# Designing a minibinder for a HipA N-terminal domain-containing protein

The target is a HipA N-terminal domain-containing protein from Gammaproteobacteria.

Target sequence: MGRKVNVFMFGKLAGTIEEFNDQFAFTYSDNYKGKSVSLSLPIAQKTHLSKELHPYFTGLIPEGWLKKRFSEIQKIDERDTFGLLSANGADLLGAITVLPYVREHDSAKQVINT

Starting binder: MSEEEIEKKSDYLVKELAKNGIIPDEYSEEKVKEELKKIFRQVRDNGKIIQLRNLYKLMRLEGMEEQAEILKQI

All structures and binding outcomes here are computed predictions, and none has been measured.

## The start of helix 3 and the loop

Round 1. What does the substitution I50A do in the binder's helix 3?

Prediction: It ranks about the same as the starting design, which stays. Alanine still touches target L60, and binder Q51 gains a hydrogen bond to the backbone of target G59. Isoleucine's extra bulk seems dispensable.

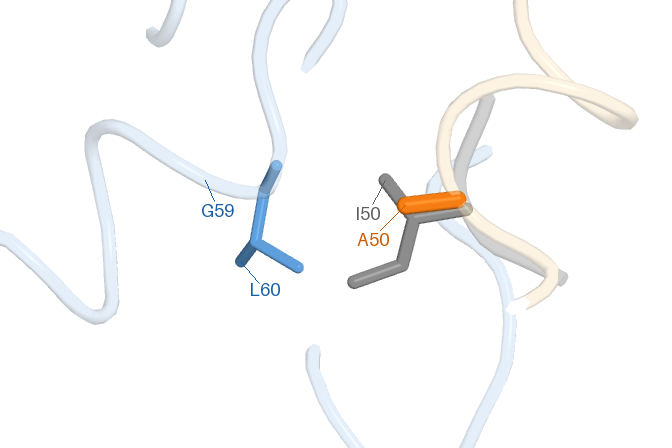
I50A beside target G59 and L60, with the old side chain gray, the new one orange and target residues blue. Throughout, dashed lines are the polar contacts of just the one model drawn; the text follows the consensus of the predictions, so the two can differ.

Round 2. How does Q51E, one position along, fare?

Prediction: Far worse, with no reliable bound arrangement emerging. Glutamine lies against target P62 and E63 and hydrogen-bonds to the backbone of I61 and E63. Glutamate has a similar shape, but probably suffers from losing the amide's hydrogen-bond donor and bringing negative charge near E63.

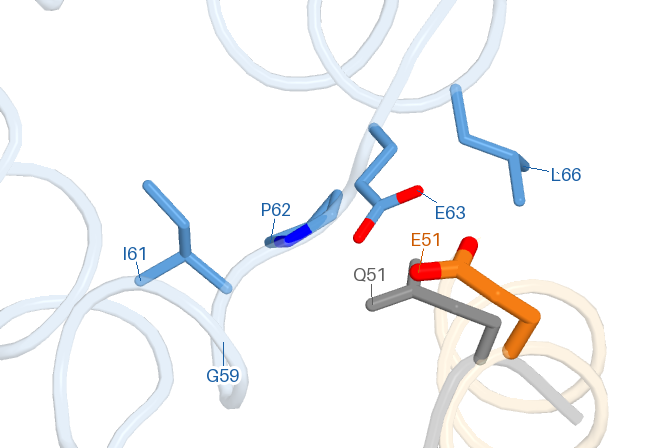
Q51E with target I61, P62 and E63.

Round 3. What follows from Y27F, in the binder's loop after helix 1?

Prediction: The ranking hardly moves. Phenylalanine keeps the ring's contacts with target G64, W65 and K68 but lacks tyrosine's hydrogen bond to the W65 backbone. That bond appears optional.

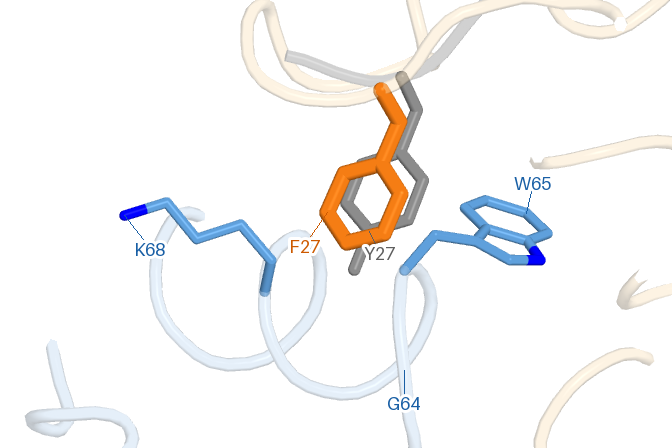
Y27F with target G64, W65 and K68.

Round 4. And I49Y, back in helix 3?

Prediction: This ranks better and becomes the best design so far, so Y49 is carried forward. Both side chains rest against target L93. A broad ring might cover that leucine more fully, but the contacts themselves do not explain the gain.

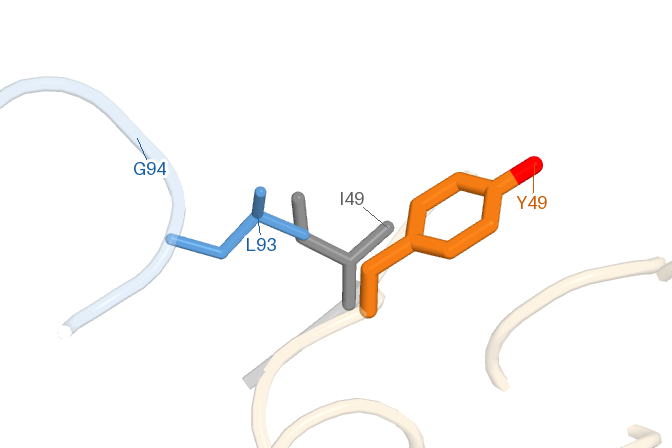
I49Y beside target L93 and G94.

## Around the target's W65 helix

Round 5. How does the design respond to P24K in the loop?

Prediction: It is level with the best design so far, and proline stays. Proline touches target K68 and R69. Lysine gives up K68 and forms a salt bridge with target E72, but puts positive charge beside R69. These effects may cancel.

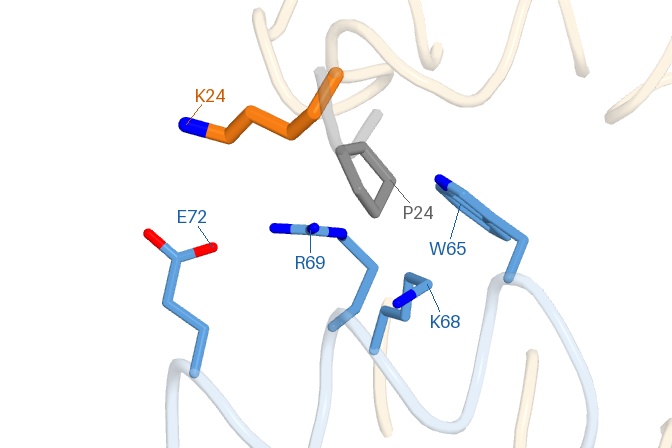
P24K with target K68, R69 and E72.

Round 6. What comes of E35R in the binder's helix 2?

Prediction: Predicted binding is weaker. Arginine still touches target W65, but glutamate's hydrogen bond to that residue's backbone is gone. A carboxylate can accept a bond from a backbone NH and arginine cannot, which may account for the decline.

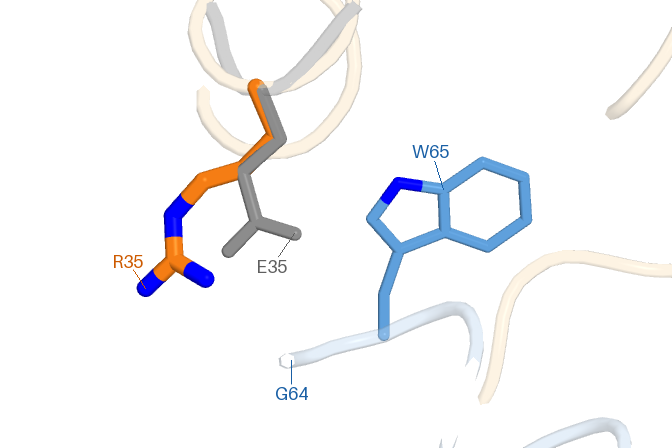
E35R beside target G64 and W65.

Round 7. Where does the loop substitution E26D leave the design?

Prediction: Essentially where it was, so glutamate remains. The shorter aspartate no longer nestles against target K68 but preserves the salt bridge to it. Either acid seems to serve.

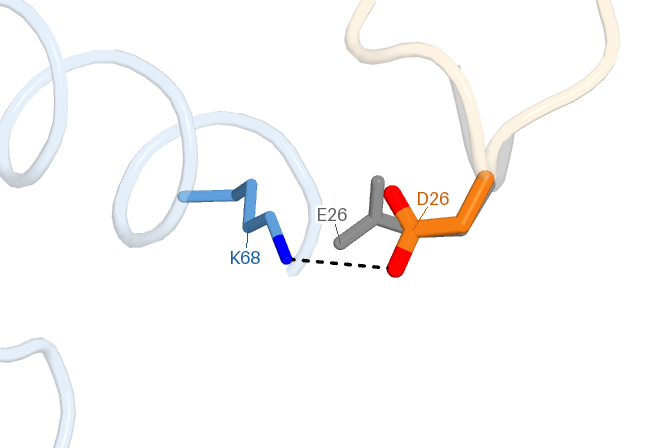
E26D with target K68.

Round 8. What is the effect of K57R in helix 3?

Prediction: The two designs rank alike, and lysine is kept. Arginine reproduces the contact with target F70, the hydrogen bond to N88 and the salt bridge to D91. It also lies against N88, without evident benefit.

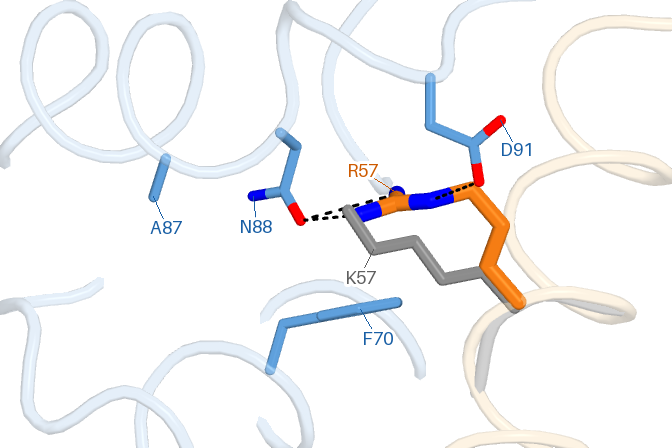
K57R among target F70, N88 and D91.

Round 9. How does I22V in the loop compare?

Prediction: It is neither superior nor inferior by the score. Valine still meets target R69 and adds a hydrogen bond to it through its own backbone. Elsewhere, binder Y27 loses its bond to target W65 and binder K57 slips off target F70, perhaps offsetting the addition.

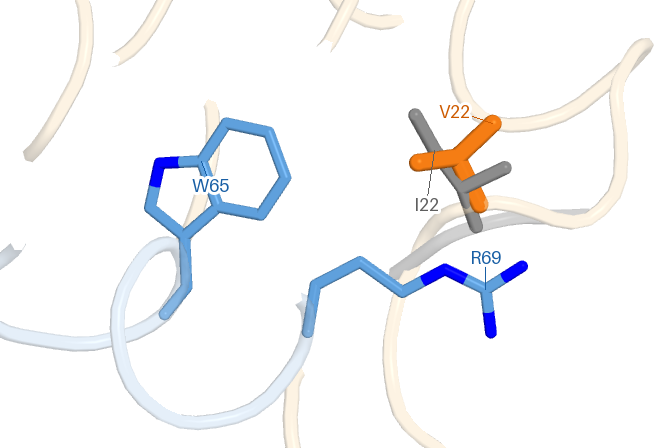
I22V near target W65 and R69.

Round 10. What happens with E62K, further along helix 3?

Prediction: Predicted binding is much weaker. Glutamate forms a salt bridge with target R69 and leans on I73. Lysine loses the bridge and only grazes I73. The likely cause is that a positive side chain cannot supply the opposite charge R69 favors.

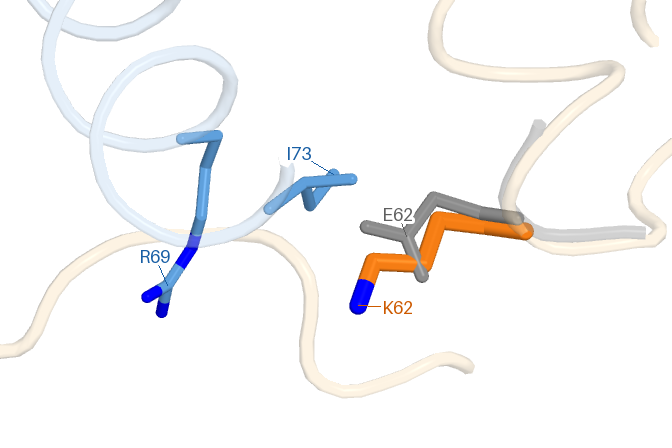
E62K with target R69 and I73.

## The binder's three helices and loop

Round 11. What does E7D in helix 1 do?

Prediction: The design holds its rank, and the substitution is not kept. Neither acid makes lasting contact with the target, so a small change here would be expected to matter little.

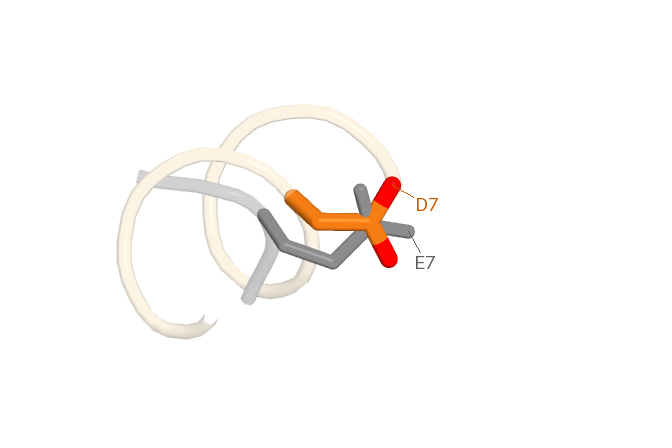
E7D, with no target residue close enough to be drawn.

Round 12. What about V32L in helix 2?

Prediction: The variant is far inferior by the score. Leucine touches target W65 as valine does, but its neighbors shift. Binder E35 loses its hydrogen bond to the W65 backbone, while binder P24 and Y27 lose contact with target K68 and G64, respectively. The larger side chain plausibly crowds a snug site around the tryptophan.

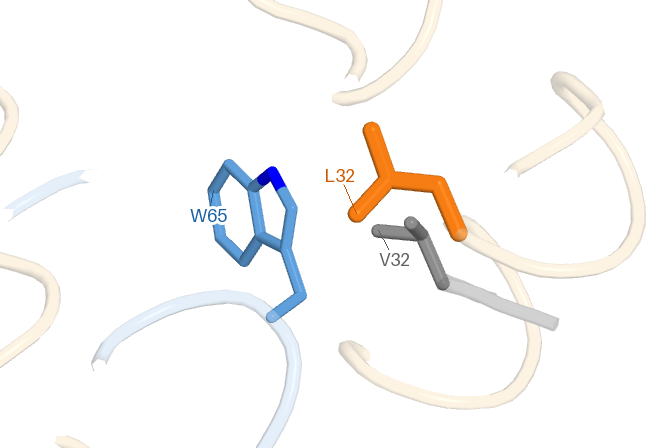
V32L against target W65.

Round 13. How does L58M in helix 3 rank?

Prediction: On a par with the best design so far, which keeps leucine. Methionine reaches the same target residues, W65, L66, R69 and F70, and binder N54 gains a hydrogen bond to the target's L60 backbone. This largely hydrophobic patch seems to accept either nonpolar side chain.

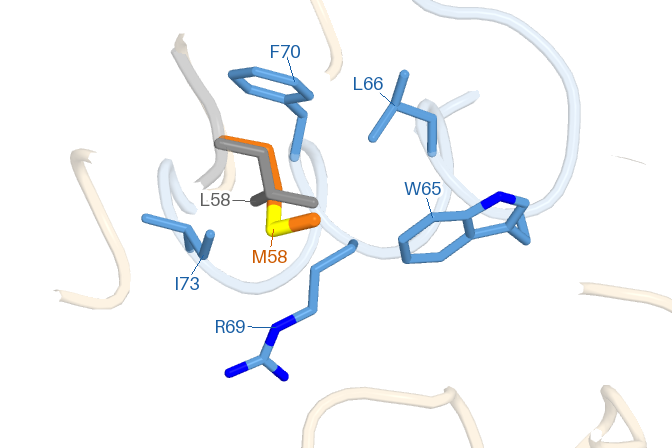
L58M among target W65, L66, R69 and F70.

Round 14. What results from N54H, a helical turn earlier?

Prediction: Predicted binding is stronger, and the design with Y49 and H54 becomes the best so far. Asparagine touches only target P62. Histidine lies against both I61 and P62 and hydrogen-bonds to the backbone of L60. Asparagine makes such a bond in round 13 without improvement, so the ring's broader fit may be what helps. Binder Y49 meanwhile loses contact with target L93.

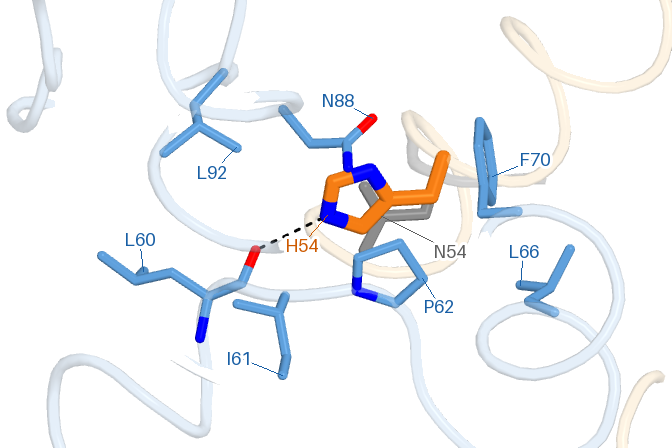
N54H with target L60, I61 and P62.

Round 15. What does Q42R in helix 2 bring?

Prediction: No real change in rank, so glutamine stays. It has no persistent target contact, whereas arginine forms a salt bridge with target E63. The pair may be too exposed to water to contribute much.

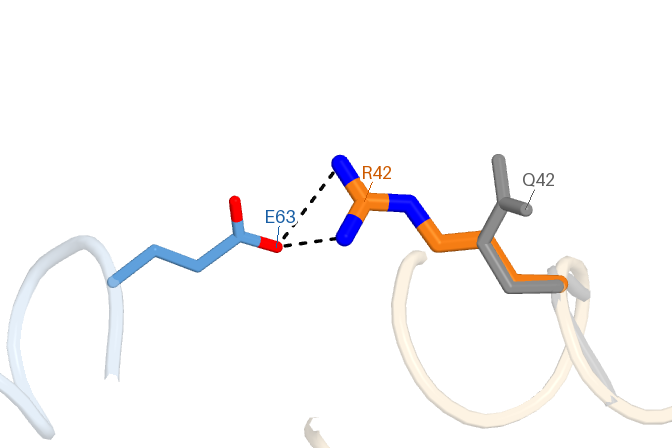
Q42R with target E63.

Round 16. How does I22V fare with H54 now in place?

Prediction: Once again it ranks about level, and isoleucine is retained. Valine touches target W65 as well as R69, which isoleucine already reaches. The position appears tolerant of either branched side chain.

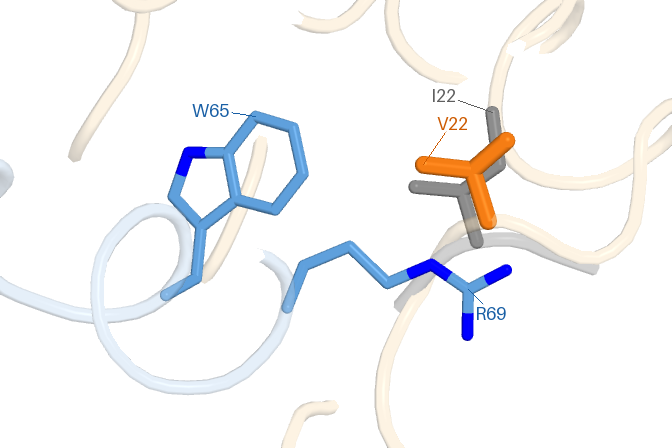
I22V beside target W65 and R69.

Round 17. What is the outcome of S10A in helix 1?

Prediction: Predicted binding is about unchanged, and serine remains. Neither residue consistently touches the target. Alanine generally favors helices, but any such benefit does not show here.

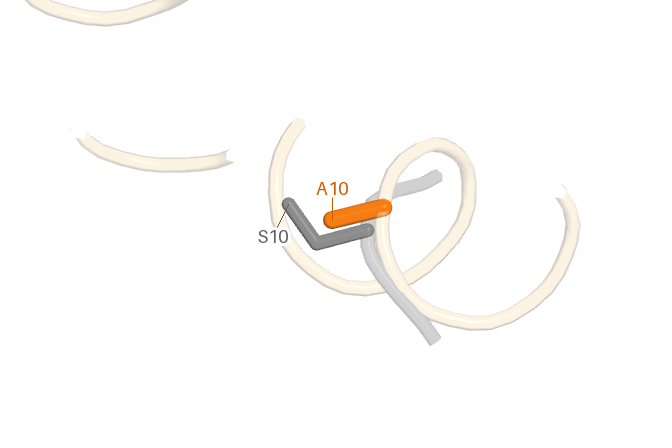
S10A, with no target residue near enough to be drawn.

## The whole interface

The best design overall carries I49Y and N54H. It ranks far better than the start, and its interface is predicted with confidence.

Final binder: MSEEEIEKKSDYLVKELAKNGIIPDEYSEEKVKEELKKIFRQVRDNGKYIQLRHLYKLMRLEGMEEQAEILKQI

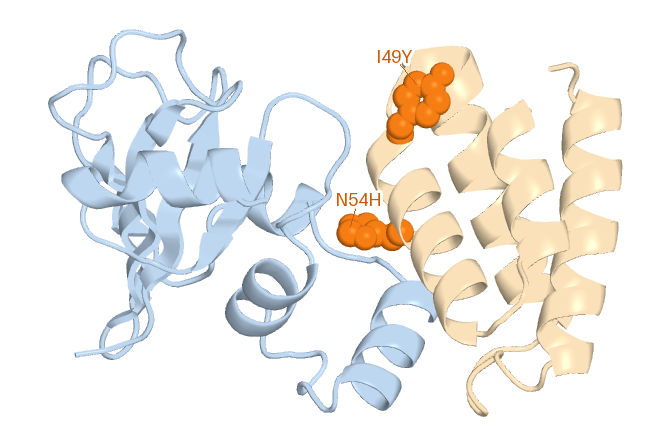
The final complex, with the target pale blue, the binder pale orange and the side chains that differ from the start as orange spheres.

The predictions favor a close, mostly nonpolar fit around target W65, supplied by binder L17, Y27, V32, L55 and L58, with L58 also covering target L66 and F70. Position 32 prefers valine to the larger leucine, while 27 accepts either tyrosine or phenylalanine and 58 either leucine or methionine.

Along the target's L60 to E63 stretch, they favor side chains that hydrogen-bond to the backbone: a neutral glutamine at binder position 51 and histidine at 54. Glutamate at 35 does the same for target W65. Tyrosine is favored over isoleucine at 49, although it has no steady target contact in the final model.

Among the charges, the predictions favor binder E62 opposite target R69. They accept either acid at 26 facing target K68, and lysine or arginine at 57 near target N88. Added salt bridges from binder positions 24 and 42 bring no clear gain. The substitutions to avoid are those that acidify position 51, reverse the charge at 35 or 62, or crowd position 32.